Engineer: The target is a nitroreductase domain-containing protein from Alphaproteobacteria.

Target sequence: MNPLFKQRHSGYSFDKTKPVSAFVLKDLLNAARWAPSCYGEEPWRYIICEKDHKNGAYEKVFHALAKPNQEWAKNAPLLIISVADYTFRKTGKNNRWAAHDTGAASAYLCLQAAASGLMAHQMGGFNGPELILEFGLPDDCIPMAVIAVGYEDSSAPPKERSRNPFSYNFYEGAWKKGIKDPR

Starting minibinder: MTEDEMVDVMVAFLKKHPDNAQDVLLRYLPAEETEAFLPVLASGDPEKLREKTREYVRKAEEYDEEFPGADW

Modelled complex:
Amino acid sequence: MNPLFKQRHSGYSFDKTKPVSAFVLKDLLNAARWAPSCYGEEPWRYIICEKDHKNGAYEKVFHALAKPNQEWAKNAPLLIISVADYTFRKTGKNNRWAAHDTGAASAYLCLQAAASGLMAHQMGGFNGPELILEFGLPDDCIPMAVIAVGYEDSSAPPKERSRNPFSYNFYEGAWKKGIKDPR
Amino acid sequence: MTEDEMVDVMVAFLKKHPDNAQDVLLRYLPAEETEAFLPVLASGDPEKLREKTREYVRKAEEYDEEFPGADW
Repeated sequence: MNPLFKQRHSGYSFDKTKPVSAFVLKDLLNAARWAPSCYGEEPWRYIICEKDHKNGAYEKVFHALAKPNQEWAKNAPLLIISVADYTFRKTGKNNRWAAHDTGAASAYLCLQAAASGLMAHQMGGFNGPELILEFGLPDDCIPMAVIAVGYEDSSAPPKERSRNPFSYNFYEGAWKKGIKDPR
Repeated sequence: MTEDEMVDVMVAFLKKHPDNAQDVLLRYLPAEETEAFLPVLASGDPEKLREKTREYVRKAEEYDEEFPGADW
């Protein structure tokens, strides 16, 4: 397995002294746009909210975060809203894969963040209707996550992570025919 | 930003995307309340839809009580 998949983690401590450069940000967005999507629709939208910009966007997204998420995300230099567009643009028909495909693109973004020496941490704890209103989202669009991005604080203690045994999640040919852990 | 304005934006989505309503509602509503919501949406009754959508908006404001600071 590529070591990048284990290097990516959801830490809580950002280095306040290190901004994310425009070049690095564009690498994250380019990685996201190479995710696969049903019919190639690319239903994802990303709203970039940089802490030191004077457009008010960062303050708006921060206010919508659940209070426990505010406590750690306040030090992230970058908050990104991932949004799913539930309409196929060519046909006007409902895109039932919009959330699925947006999740894939966000995973690519987070993996690229790790490859660039960043930490990216996705949050579901936010007020969705507030974000829709504050950012004027169309009636086709729902926020999926808020992604905190920045360099991790080097003094942060390592966090132990685990996964379920293979047989819990992976099955051979039939439901609950669990695959054994790799040796 | 008022509760009524948040209700308006959510009503607009739910009316336009009824096939995706369940997935979106489950974000803040438990399964039983979501199941009770779907007939209201199908009825086309704007007053009942606004009342149910207000419950959803209030749950989004109180999100931390059930899923404190949900993150990945």

All structures and binding effects discussed here are computed, not measured.

What would you expect from the binder mutations D19Q, R27Y and W72L together?

Analyst: Expect much weaker binding, with no reliable bound model. Originally, binder R27 hydrogen-bonds to the backbone of target G124 and M144, while binder W72 lies against target Q122, M123, G124 and A145. Losing arginine's hydrogen-bond donors or tryptophan's broad ring could hurt, but their effects can't be separated from D19Q.

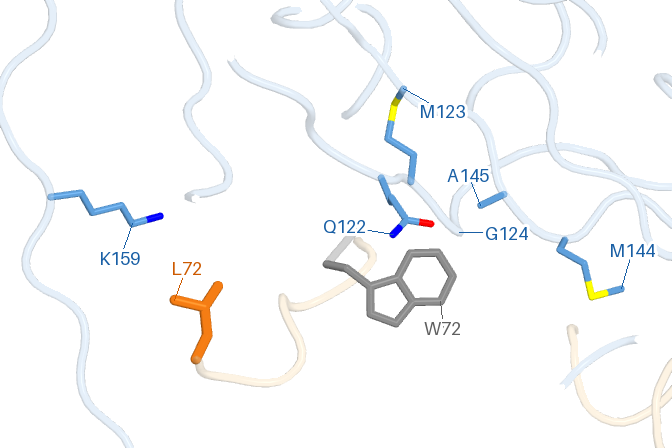
W72L overlaid on the earlier pose near target Q122, M123 and G124, with the old side chain gray, the new one orange and target residues blue. Dashes in these pictures mark polar contacts in a single prediction; the description keeps to bonds found in a majority of the models.

Engineer: Is binding better after H17Y, or not?

Analyst: It's predicted to be far worse. Binder H17 nestles against target Y86, T87 and D140 and hydrogen-bonds to T87, N94 and D140. With tyrosine, no dependable pose emerges. The larger ring probably can't reproduce that compact polar network.

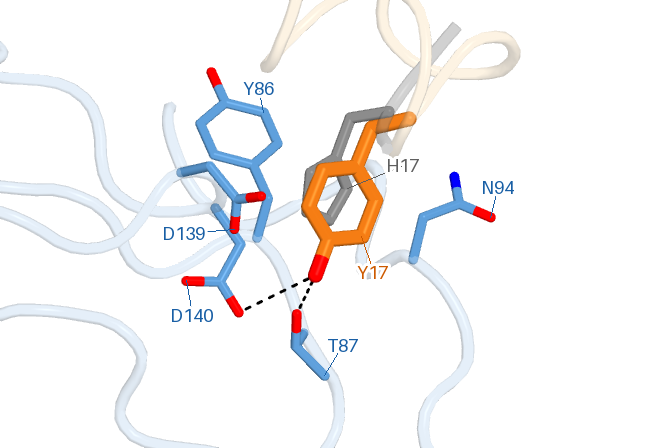
H17Y beside target Y86, T87, N94 and D140.

Engineer: Should I prioritize E61Y when choosing which binders to make?

Analyst: No, deprioritize it; predicted binding falls. Binder E61 only grazes target N127, whereas tyrosine rests against target A64 and N127 and hydrogen-bonds to E130. Binder Y63 loses contact with target G125, though that doesn't clearly explain the decline.

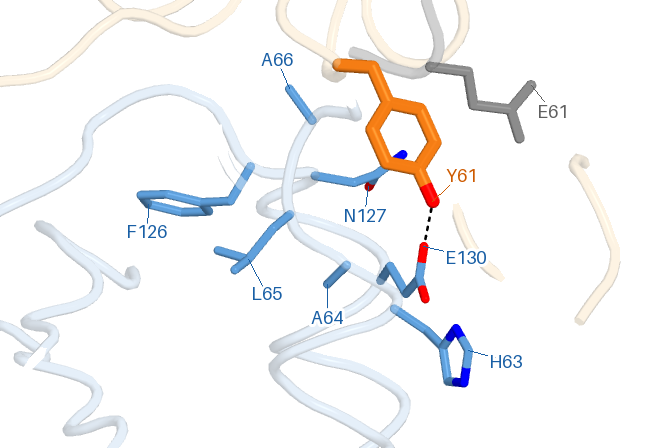
E61Y beside target A64, N127 and E130.

Engineer: Assess whether M1I, M10K and G69E together damage binding.

Analyst: They do; modelled binding suffers badly, and the pose becomes uncertain. Binder M1 originally touches target L133 and E134, M10 covers target P129, and G69 skims target A66, P68 and N69. A charge against the nonpolar P129 ring may be costly, but no mutation is isolated.

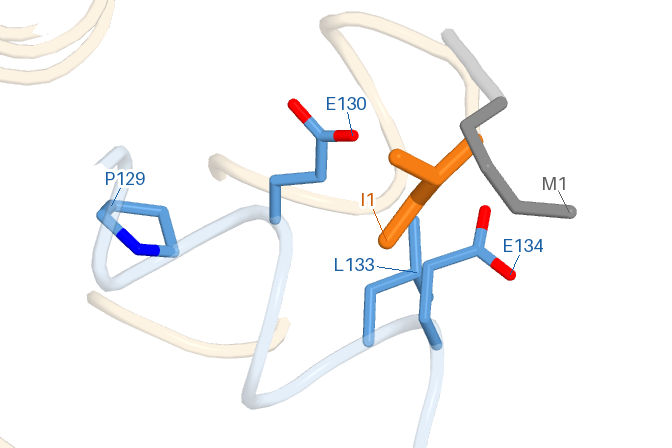
M1I overlaid on the earlier pose near target L133 and E134.

Engineer: A12R: good idea or bad idea for binding?

Analyst: Neither, really. Predicted binding holds about steady. Alanine hardly reaches target D139, while arginine forms a salt bridge with it. Binder K16 loses its packing against that aspartate, so this may be just a trade. The starting sequence remains the best design so far.

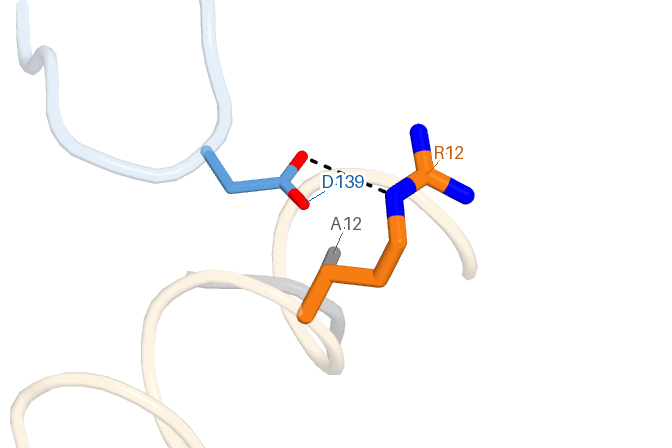
A12R beside target D139.

Engineer: What is the expected binding outcome of M1P?

Analyst: Probably improved binding. Methionine contacts target L133 and E134; proline keeps L133 and meets E130 instead. Its compact, rigid ring may sit more neatly against this target helix. M1P is carried forward into the best design so far.

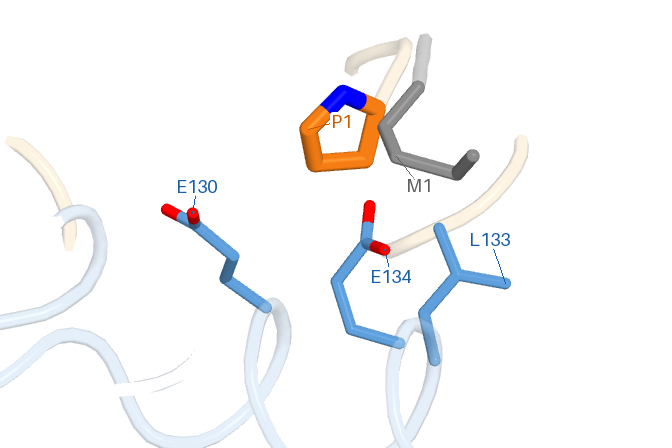
M1P beside target E130, L133 and E134.

Engineer: What would you expect if V9I were added?

Analyst: Expect much weaker binding. In the binder's first helix, V9 touches target I132 and L133. Isoleucine keeps both and reaches target P129, while binder V57 loses its contact with that proline. The extra methylene may disturb an already snug fit.

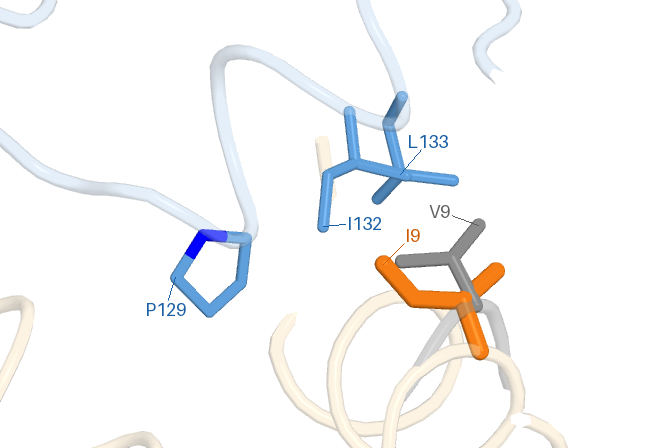
V9I beside target P129, I132 and L133.

Engineer: Is binding better after E61K, or not?

Analyst: No, the prediction is far worse. Lysine loses glutamate's glancing contact with target N127. Elsewhere, hydrogen bonds vanish from binder R27 to the target M144 backbone and from binder Y28 to the target G128 backbone. Since tyrosine also does worse here, the negative charge may matter, although glutamate's own contacts don't show why.

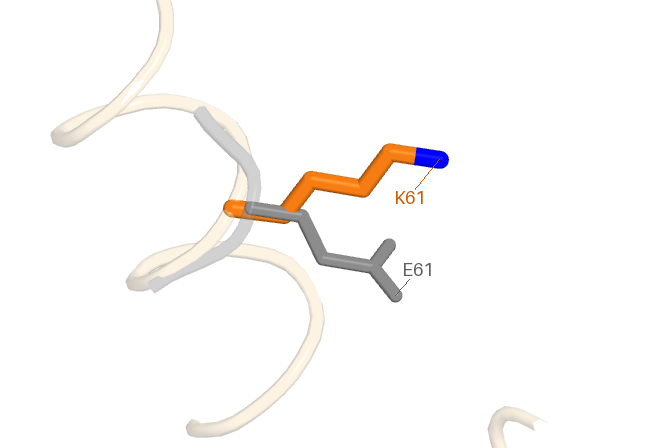
E61K, with the old binder overlaid on the new pose and no target residue near enough to draw.

Engineer: Should I prioritize a variant with P1N, N20L and A70T?

Analyst: No; computed binding falls. Asparagine gives up proline's contacts with target E130 and L133. Leucine keeps target Y86 and N94 and adds R96. In the binder's tail, threonine loses alanine's backbone hydrogen bonds to target N69, G124 and G125. The losses at either end are plausible causes, but neither is isolated.

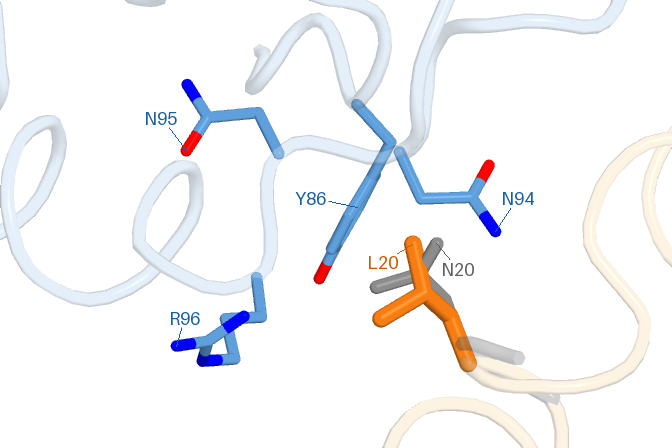
N20L beside target Y86, N94 and R96.

Engineer: Assess whether D71S damages binding.

Analyst: It doesn't; predicted binding is about the same. Serine keeps aspartate's hydrogen bond to target H121 and its packing against H121 and M123, losing the bond to Y12. That suggests this tail position can do without the charge. The best design so far still carries only M1P.

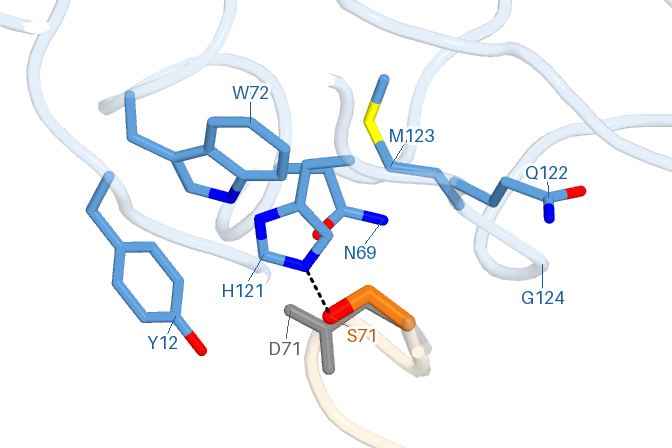
D71S beside target Y12, H121 and M123.

Engineer: P1K, M10Y and G69L: good idea or bad idea?

Analyst: Bad idea; predicted binding drops sharply, leaving no trustworthy pose. The variant replaces the proline against target E130 and L133, the methionine on target P129, and a tail glycine near target P68. Both variants that change binder positions 10 and 69 fare very poorly, but both also change position 1, so the cause stays open.

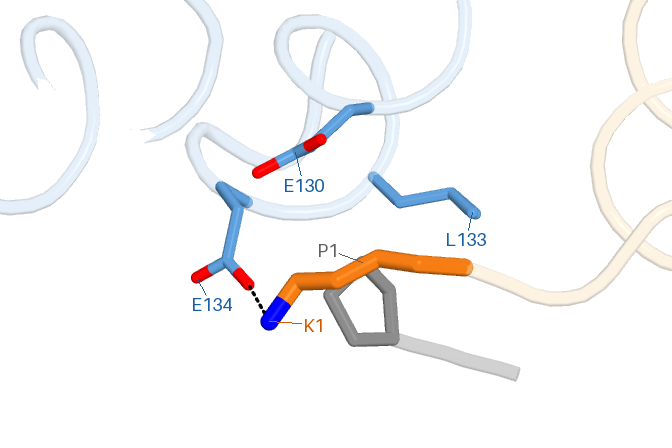
P1K beside target E130, L133 and E134.

Engineer: What is the expected binding outcome of Q22R, D64A and F67G?

Analyst: Probably improved binding. Binder D64 touches target A66; alanine instead meets target N127 and makes a backbone-to-backbone hydrogen bond with target K67. Binder F67 has no lasting contact, and glycine just brushes target A66 and P68. Position 22 makes no stable contact either way.

Nearby, binder E65 gains a salt bridge to target K67, and binder P68 a backbone hydrogen bond to target N69. Smaller side chains may let this stretch settle against the target, though no single mutation earns the credit. All three join M1P in the best design so far.

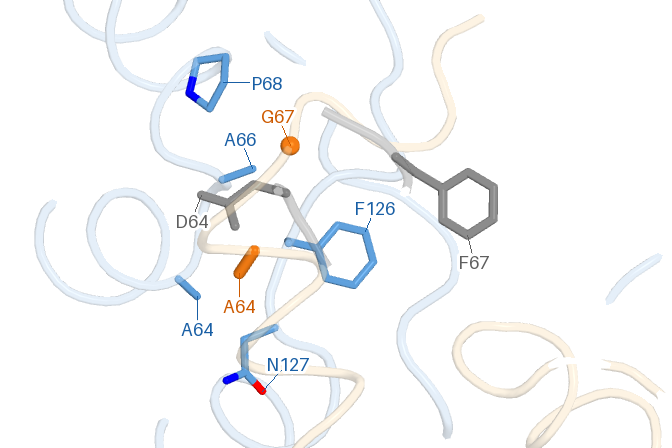
D64A and F67G near target A66, P68 and N127, with the old binder overlaid on the new pose.

Engineer: What would you expect from adding F13M, V57A and A70I?

Analyst: Expect far weaker binding, with no convincing pose. Beforehand, binder F13 lies against target Y86, D140 and I142, V57 touches target P129, and A70 pairs its backbone with target G124. Reduced nonpolar packing or a branched side chain crowding the tail could each contribute.

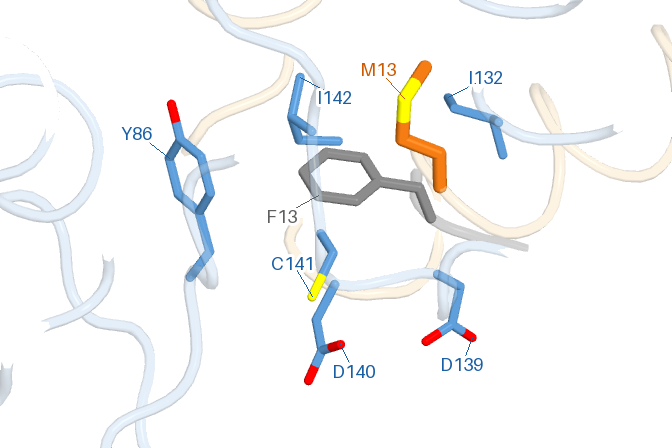
F13M beside target Y86, D140 and I142.

Engineer: Is binding better after E5I, V24I and D71N, or not?

Analyst: It's predicted to be worse. Binder position 5 still touches target L133, and position 24 adds target Y86 to I142. Asparagine keeps the hydrogen bond to target H121 but loses packing there and the bond to Y12. Binder P1 also loses target E130, and binder E65 its salt bridge to target K67. These scattered losses may outweigh the added packing.

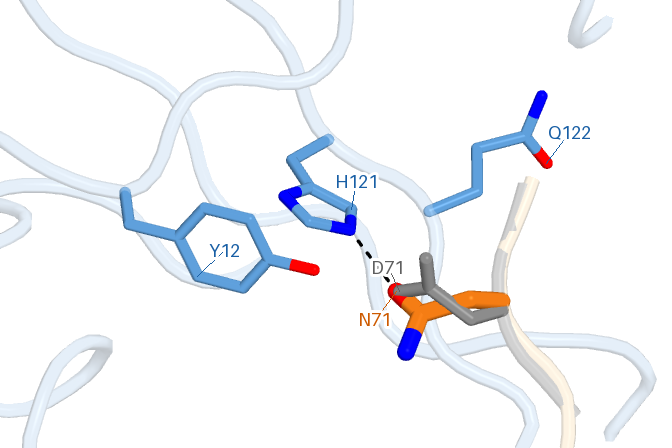
D71N beside target Y12, H121 and Q122.

Engineer: Should I prioritize V24Y, P68K and D71H?

Analyst: No, deprioritize that variant; modelled binding falls steeply. Tyrosine retains valine's contact with target I142. Lysine loses proline's backbone hydrogen bond to target N69, while histidine bonds to target N69 and H121 instead of Y12 and H121. Binder A64 also leaves target N127. The tail may be less well seated, though the extra bulk at position 24 could matter too.

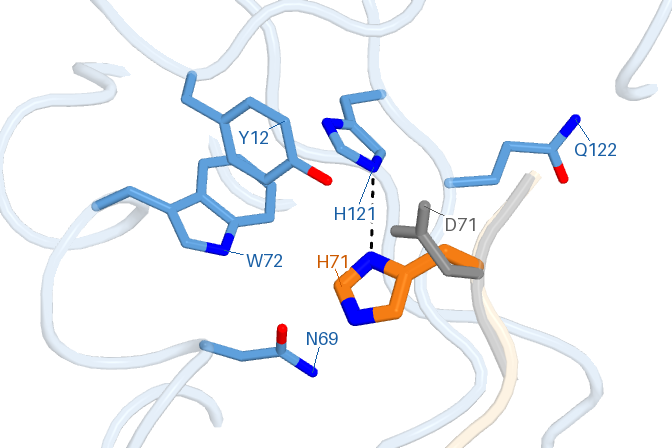
D71H beside target Y12, N69 and H121.

Engineer: Which design comes out best overall?

Analyst: The one carrying M1P, Q22R, D64A and F67G. It is predicted to bind far better than the start, and its interface is modelled with confidence.

Final sequence: PTEDEMVDVMVAFLKKHPDNARDVLLRYLPAEETEAFLPVLASGDPEKLREKTREYVRKAEEYAEEGPGADW

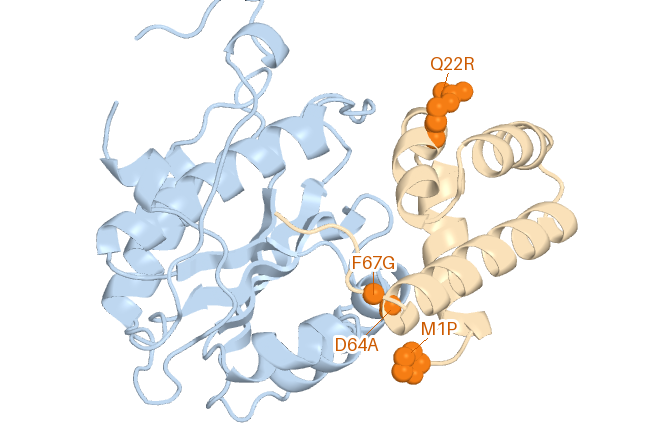
The final complex, with the target pale blue, the binder pale orange and side chains that differ from the start as orange spheres.

Engineer: What does this target want from a binder?

Analyst: The predictions favor closely fitted nonpolar side chains against the target helix spanning P129 to L133, supplied by binder P1, M6, V9, M10, V57 and A60. Binder F13 and V24 cover target I142.

The favored polar contacts include histidine at binder position 17 for target T87, N94 and D140, and lysine at 16 for target D139 and D140. Binder R27 and Y28 hydrogen-bond to the target backbone.

Toward the tail, the preferred model combines small residues at binder positions 64 and 67, an acid at 65 facing target K67, backbone hydrogen bonds from 64, 68, 70 and 72, and tryptophan's broad ring at 72. Position 71 accepts aspartate or serine.

The predictions argue against isoleucine at binder position 9, tyrosine at 17, and tyrosine or lysine at 61. Changing M10 or enlarging G69 or A70 also looks risky, though that evidence comes only from combined mutations. Added contacts alone don't reliably improve predicted binding, especially when existing ones are lost.